# Substitutions in a nanobody against an AraC family regulator

The starting design was a 125-residue nanobody (VHH) seated against strands and loops of an AraC family transcriptional regulator from Betaproteobacteria, possibly a single domain of it. All structures and binding effects here were predicted by computation, and none was measured.

Target sequence: MTLYSTFEAFKAAAEEEGFDEVLVREWGPLHETAEHEHPFDVRAQMVSGDFWLTLNGQTQHLKPGDTFRVPRHTRHSEKYGPAGATFWAARAN

Starting nanobody: QVQLVESGGGSVQAGGSLRLSCAASGSTSRINAVGWFRQAPGKEREGVAALRVSTGSTYYANSVKGRFTVSLDNAKNTVYLQMNSLKPEDTALYYCAAYVYYRDSDYDYYQESYWGQGTQVTVSA

Folding the sequences together gives this model.
């Protein structure tokens, strides 16, 4: 997967691929979510911090430069490191 | 709404100790995590220590591990940063921050953050 150096480049590429909502997600320290799901696909690029994504019984430790996907209607949970995390997210509604 | 007031900063020689306090008031029962951050002149603000309120678990930047300790006194709504074996590199403006994480839609989470004004720590050689 291509890595982008700016949000604007990430956004432009995502829109060309058919994603219709592109945003910056920024989280403070030690955020955790319950297991949940959403009605849209997500494709994302980690920018800073540490993020642990649990999906399909597997936990990935995501660091700056890593990419991840969460397909629609997929149960997942999230944990964020002690410095929080920032990622760019593209959603296909 | 949460208000945070830091205190305990000052000047100290290398090898010395200081204890910072962060007194929280307002809607403090909603706080999920607290953190200490610092910013030296000409540098980016960096996370120093964090504490998860529900578990008491603590986390530290590598540069301060073994020297700094974060703790919480729930009865006083006060977060502390004990700083030992201080080095000139620890000179910075220190901030505490409190985070509220919540879900207000079917699938999205949000945060609120609250910051103190900062307290200066100066460590001389």
């Amino acid at each position: 997967m291509t890595l982008y150096s700016t949000f604007e480049a990430f956004k432009a590429a995502a829109e060309e691929e058919g994603f219709d909502e592109v945003l910056v997600r920024e989280w403070g320290p030690l955020h955790e979510t319950a297991e949940h799901e959403h009605p849209f696909d997500v494709r994302a690029q980690m920018v800073s911090g540490d993020f642990w994504l649990t999906l399909n019984g597997q936990t990935q430790h995501l660091k700056p430069g890593d990419t991840f996907r969460v397909p629609r209607h997929t149960r997942h949970s999230e944990k964020y490191g002690p410095a929080g995390a920032t990622f760019w997210a593209a959603r296909a509604n | 709404q949460v208000q945070l007031v830091e205190s305990g900063g000052g000047s100290v020689q290398a090898g010395g100790s200081l204890r910072l306090s962060c007194a929280a008031s307002g809607s403090t029962s909603r706080i999920n995590a607290v953190g200490w951050f610092r910013q030296a002149p000409g540098k980016e603000r960096e996370g120093v220590a964090a504490l998860r309120v529900s578990t008491g678990s603590t986390y530290y930047a590598n540069s301060v591990k073994g020297r700094f300790t974060v703790s919480l006194d729930n009865a006083k709504n006060t977060v502390y940063l004990q700083m030992n074996s201080l080095k000139p590199e620890d000179t910075a403006l220190y901030y505490c921050a409190a985070y509220v994480y919540y879900r207000d839609s079917d699938y999205d989470y949000y945060q609120e953050s609250y910051w103190g004004q900062g307290t200066q720590v100066t460590v001389s050689a």

Residues were numbered sequentially along each chain, without an antibody scheme. The nanobody's CDR2 residues Ala50, Arg52 and Tyr59 covered target Pro29, Leu30, Glu32 and Pro82, with framework Phe37 also against Pro29. In CDR3, Tyr99, Tyr101, Tyr109 and Gln111 followed the target from Arg25 to His36, Tyr107 rested on target His38, Pro39 and Phe40, and Asp108 paired with target Arg25 and Arg91.

Each nanobody mutant was made from the best design so far, the incumbent, and compared with it. Substitutions were carried forward only when a mutant became the incumbent.

## CDR3 and CDR2 along the target's Trp27–His36 stretch

Y101Q was predicted to weaken binding greatly. Tyr101 had lain against target Trp27, Gly28, Pro29 and His31 and hydrogen-bonded to the backbone of Gly28 and Pro29. The mutant could not be placed reliably on the target. Glutamine can form hydrogen bonds, but probably could not replace the ring's reach and broad surface.

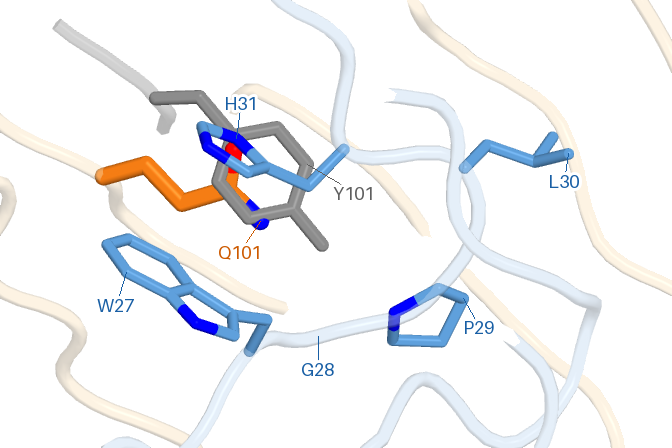
Y101Q beside target Trp27 through His31, with the old side chain gray, the new one orange and target residues blue. Here and below, any dashes link polar atoms that lie close in one sampled model; the text counts only contacts that most of the models share.

Y109S was inferior by the score. Serine kept the main-chain hydrogen bond to target Arg25 and the contact with Trp27, but gave up His31, Thr33, His36 and the hydrogen bond to the Ala34 backbone. It was apparently too short to span the site. Binder Phe37 also left target Pro29.

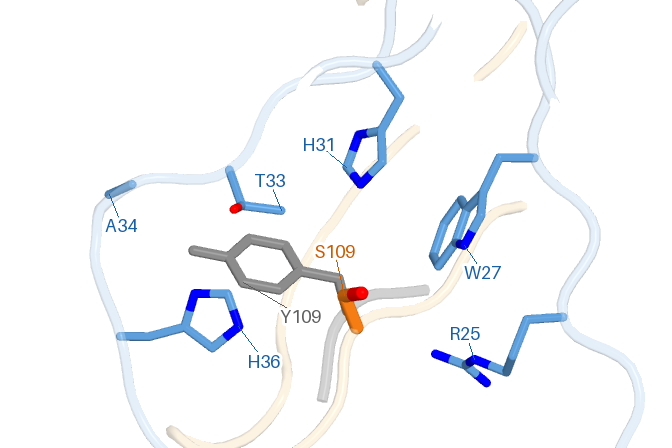
Y109S with target Arg25, Trp27, His31, Thr33, Ala34 and His36.

Together, R52D and Y109R were computed to be unfavorable. Arg52 had hydrogen-bonded to the backbone of target Leu30 and leaned on Glu32, whereas Asp52 only grazed Leu30. Arg109 gained a salt bridge to target Glu78 but retained only Thr33 from the tyrosine's packing, and binder Tyr101 lost target Trp27. The cost could not be divided between the substitutions.

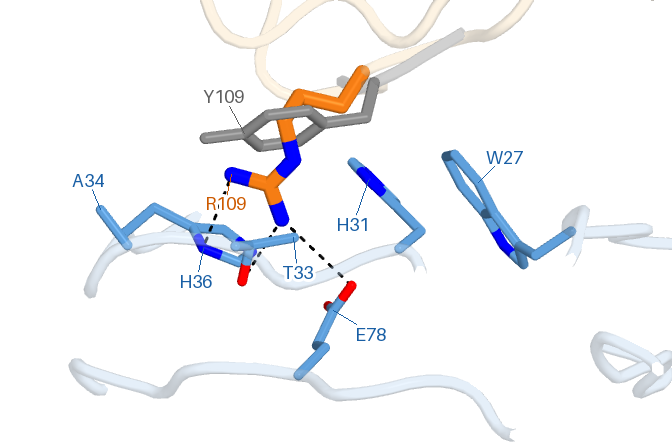
Y109R with target Trp27, His31, Thr33, His36 and Glu78.

V100I was predicted to strengthen binding, and this mutant became the incumbent. Neither valine nor isoleucine made steady contact with the target, so the contacts did not explain the gain. The larger side chain may have supported CDR3 between the binder's Tyr99 and Tyr101.

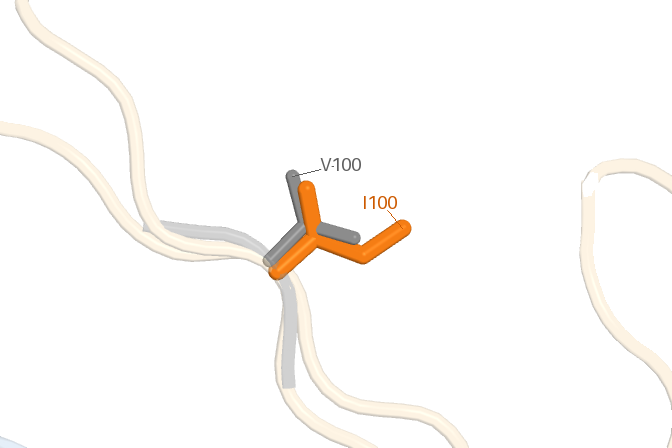
V100I, with no target residue close enough to be drawn.

## CDR1 and CDR2 around target Leu30 and Pro82

A33V with R52L left the score about level. In CDR1, Val33 added target Pro29 to alanine's contact with Leu30. Leu52 stayed on Leu30 but lacked the salt bridge that Arg52 made to target Glu32 in this incumbent, and binder Ala50 lost Leu30 and Pro82. Gains and losses may have canceled.

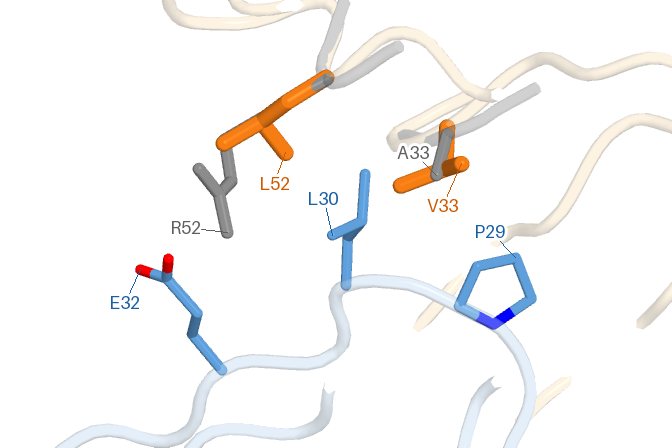
R52L and A33V with target Pro29, Leu30 and Glu32.

The CDR2 substitution S54K was computed to be unfavorable. Neither serine nor lysine engaged the target steadily, leaving no direct explanation for the cost of the longer, positive side chain.

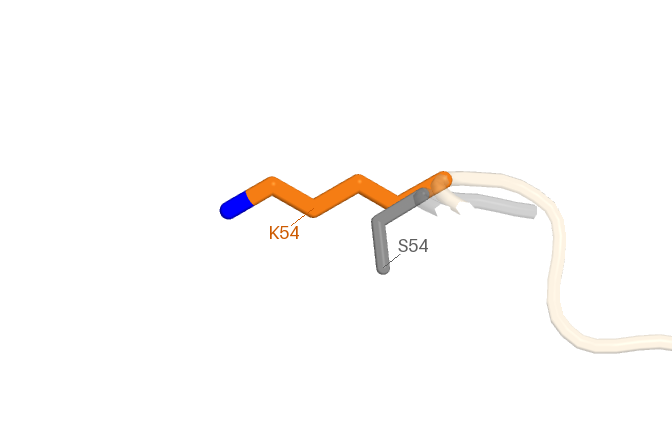
S54K, with no target residue near enough to show.

Y59N was far inferior by the score. Tyr59 had spanned target Leu30 and Pro82, while asparagine reached only Pro82, probably covering this nonpolar patch poorly. Binder Ala50 gained target Pro29, but binder Tyr101 lost it, and Arg52's salt bridge to target Glu32 broke.

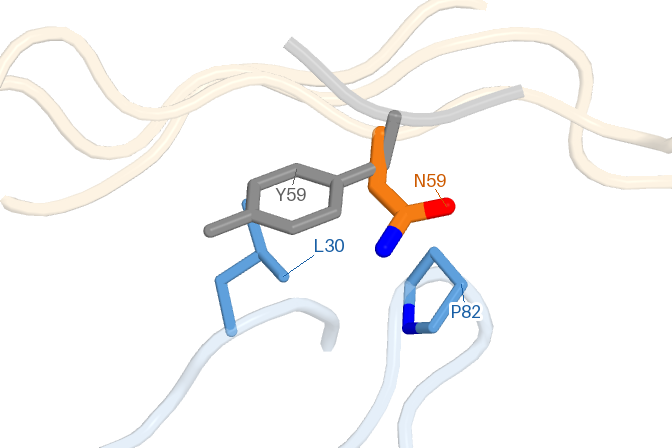
Y59N with target Leu30 and Pro82.

A large weakening of binding was predicted for L51Y. Both side chains merely brushed target Leu30, yet the neighbors shifted: binder Ala50 traded target Pro82 for Pro29, Arg52 lost its salt bridge, and Tyr101 came off Pro29. The bulky ring may have disturbed how CDR2 sat.

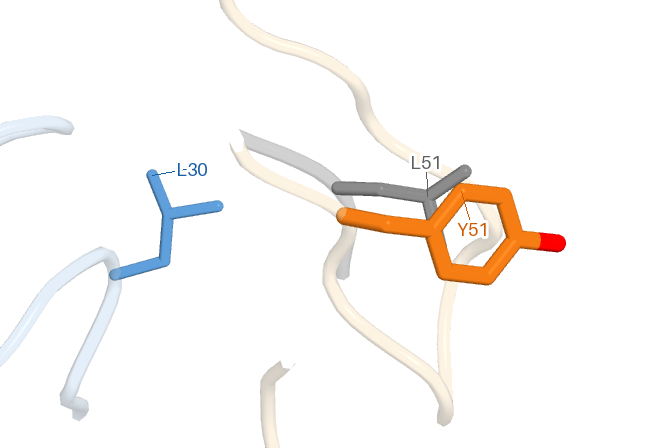
L51Y beside target Leu30.

Y59W was computed to be strongly unfavorable. Like asparagine, tryptophan held target Pro82 and lost Leu30, and the surrounding contacts shifted as they had with L51Y. Since smaller and larger replacements both fared badly, the position seemed to need tyrosine's particular shape, beyond just an aromatic ring.

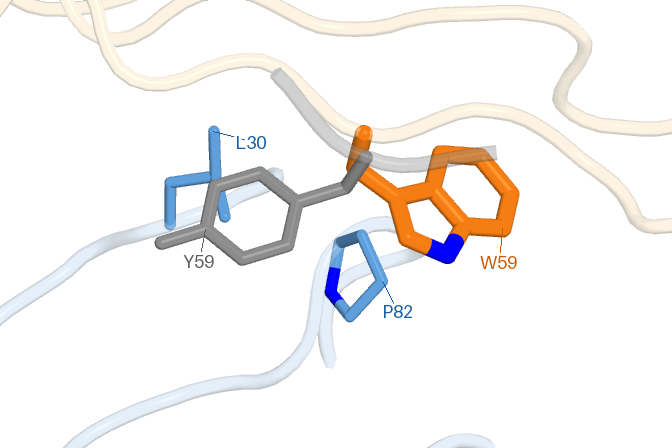
Y59W with target Leu30 and Pro82.

## Charged and aromatic positions in CDR3 and CDR2

Combining R103E and Y109E was predicted to weaken binding sharply. Arg103 had only skimmed target Ala34 to His36, and Glu103 had no steady partner. Glu109 contacted target Trp27 and Thr33 and made a main-chain hydrogen bond to Arg25, but lost His31, His36 and the Ala34 bond. It also sat near target Glu78, where repulsion plausibly added to the pair's cost. Binder Ala50 and Tyr101 lost target Pro82 and Pro29, respectively.

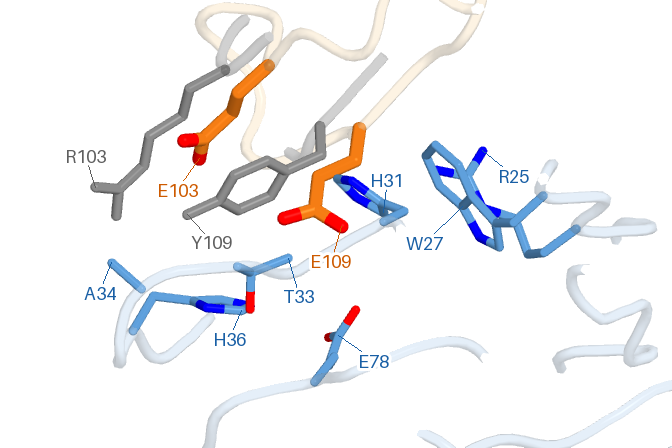
Y109E and R103E with target residues including Trp27, Thr33, His36 and Glu78.

The mutant carrying D108S and Y109H was far inferior by the score. Ser108 gave up the salt bridge to target Arg25. His109 preserved much of the tyrosine's packing and bonded to Arg25 through its main chain, but missed target His31 and the Ala34 backbone. Either substitution could have been responsible.

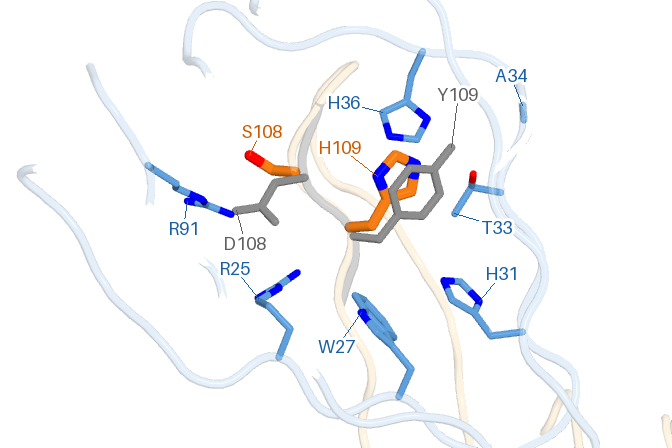
Y109H and D108S with target residues including Arg25, Trp27, His31, Ala34 and Arg91.

R52Y was computed to be highly unfavorable. Tyrosine remained on target Leu30 but could not form the salt bridge to Glu32. Binder Ala50 moved from target Leu30 and Pro82 to Pro29, and Tyr59 lost Leu30. Because the earlier Leu52 mutant had stayed level without the bridge, albeit alongside A33V, crowding by the ring may have mattered as well as charge.

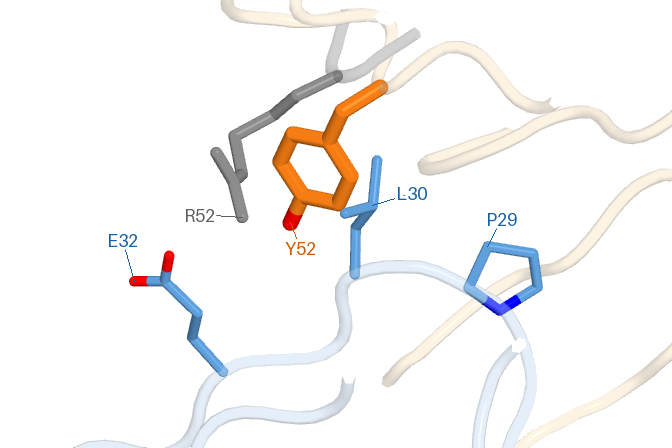
R52Y with target Pro29, Leu30 and Glu32.

Y110K was superior by the score and joined V100I in the incumbent. Lysine, like tyrosine, made only glancing contact with target Trp27, while binder Tyr109 lost target His36. These contacts did not account for the improvement.

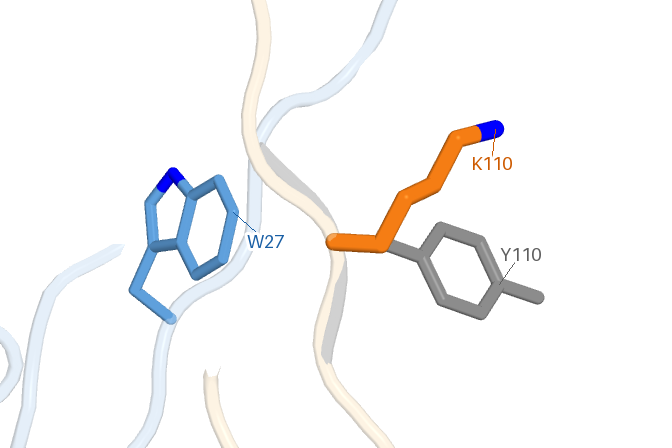
Y110K beside target Trp27.

For Y109I, binding was predicted to weaken greatly, and no dependable binding arrangement emerged. Tyr109 had covered target Trp27, His31 and Thr33 and hydrogen-bonded to the Ala34 backbone. Branched isoleucine has neither a flat ring nor a hydroxyl, which suggested that hydrophobicity alone was insufficient.

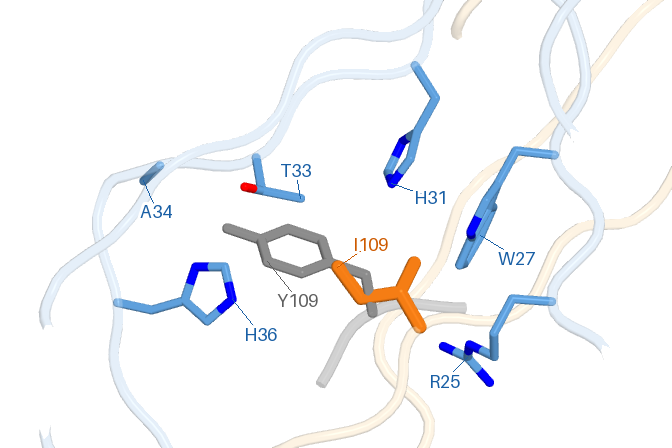
Y109I with target residues including Trp27, His31, Thr33 and Ala34.

## Around target Pro29 and the Arg25–Arg91 pair

A33V with S57D was computed to be roughly neutral. Val33 again added target Pro29, while position 57 in CDR2 had no steady contact before or after. Binder Phe37 and Tyr101 lost Pro29, and Ala50 lost target Pro82, so packing seemed to be redistributed without net benefit.

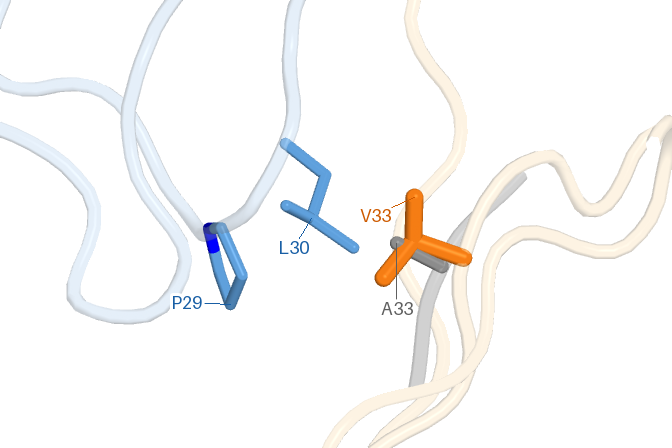
A33V with target Pro29 and Leu30.

Y101K came out far inferior by the score. As with glutamine, the complex could not be modelled with confidence. A flexible, charged chain was presumably a poor substitute for a ring that fitted against target Trp27, Gly28, Pro29 and His31 while hydrogen-bonding to the loop's backbone.

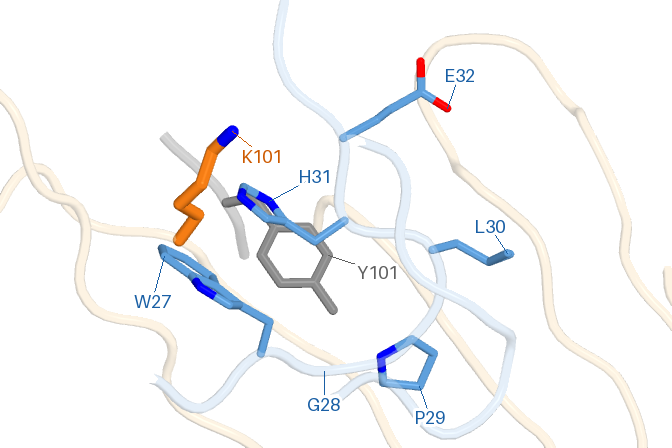
Y101K with target Trp27 through Glu32.

D108V made little difference to predicted binding, and the incumbent stayed. Valine lost aspartate's salt bridge to target Arg25 and found no steady contact, while binder Tyr109 regained target His36. The bridge appeared dispensable in this background.

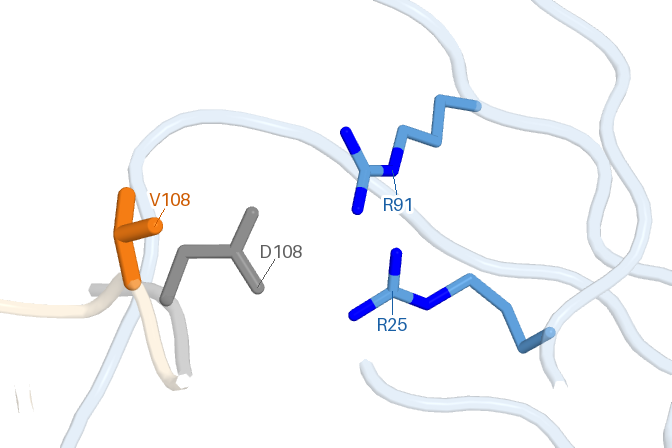
D108V with target Arg25 and Arg91.

Y99V was predicted to weaken binding. Tyr99 had rested on target Gly28 and Pro29, whereas valine scarcely reached Pro29. Binder Ala33 picked up that proline, apparently without making up for a ring lying against the exposed glycine backbone.

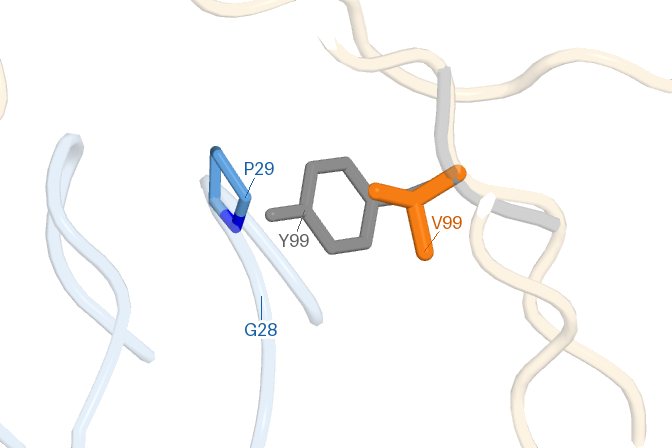
Y99V with target Gly28 and Pro29.

A50V with D108E was computed to be favorable, and both entered the incumbent. Val50 added target Pro29 to alanine's contacts with Leu30 and Pro82. The longer Glu108 formed salt bridges to target Arg25 and Arg91, where the incumbent's aspartate had reached only Arg25. Binder Tyr109 regained target His36, and Phe37 lost Pro29. Fuller nonpolar packing and longer acidic reach were both plausible causes, but neither was tested alone.

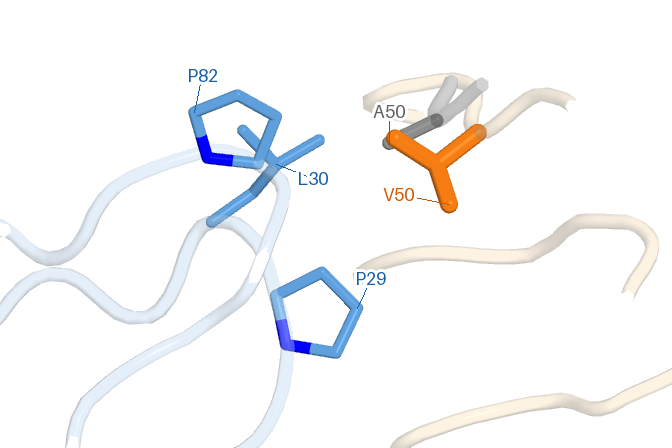
A50V with target Pro29, Leu30 and Pro82.

## The whole interface

The best design carried A50V, V100I, D108E and Y110K. It was far superior to the start by the score, and its interface was predicted with confidence.

Final nanobody: QVQLVESGGGSVQAGGSLRLSCAASGSTSRINAVGWFRQAPGKEREGVAVLRVSTGSTYYANSVKGRFTVSLDNAKNTVYLQMNSLKPEDTALYYCAAYIYYRDSDYEYKQESYWGQGTQVTVSA

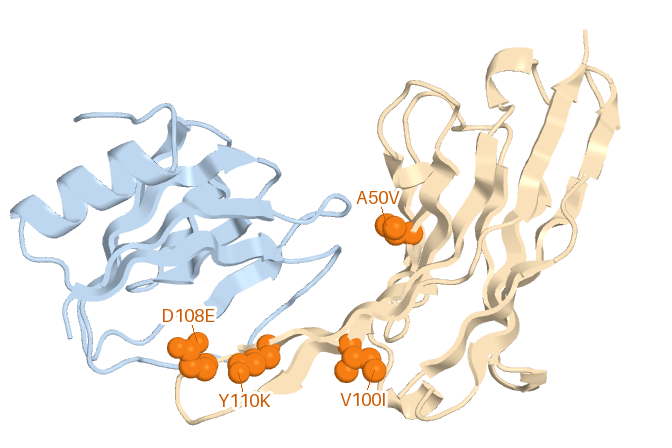
The final complex, with the target pale blue, the binder pale orange and side chains that differ from the start as orange spheres.

The predictions favored tyrosines at binder positions 99, 101 and 109, their rings lying along the target's Trp27–His36 stretch and the latter two hydrogen-bonding to its backbone. Around target Pro29, Leu30 and Pro82, they favored Tyr59, a small nonpolar residue at 50, and Arg52 reaching target Glu32. Val50 and Glu108 were preferred as a pair, although an acid facing the target's arginines was not essential. Ile100 and Lys110 helped for reasons the contacts did not show. Binder Tyr107 and Gln111 held the same contacts in the starting and final designs but were never varied.

The predictions argued against replacing the tyrosines at 59, 99, 101 and 109, putting bulky rings at 51 or 52, and placing lysine at 54. A new contact generally brought no benefit when the established packing along the target loop was lost with it.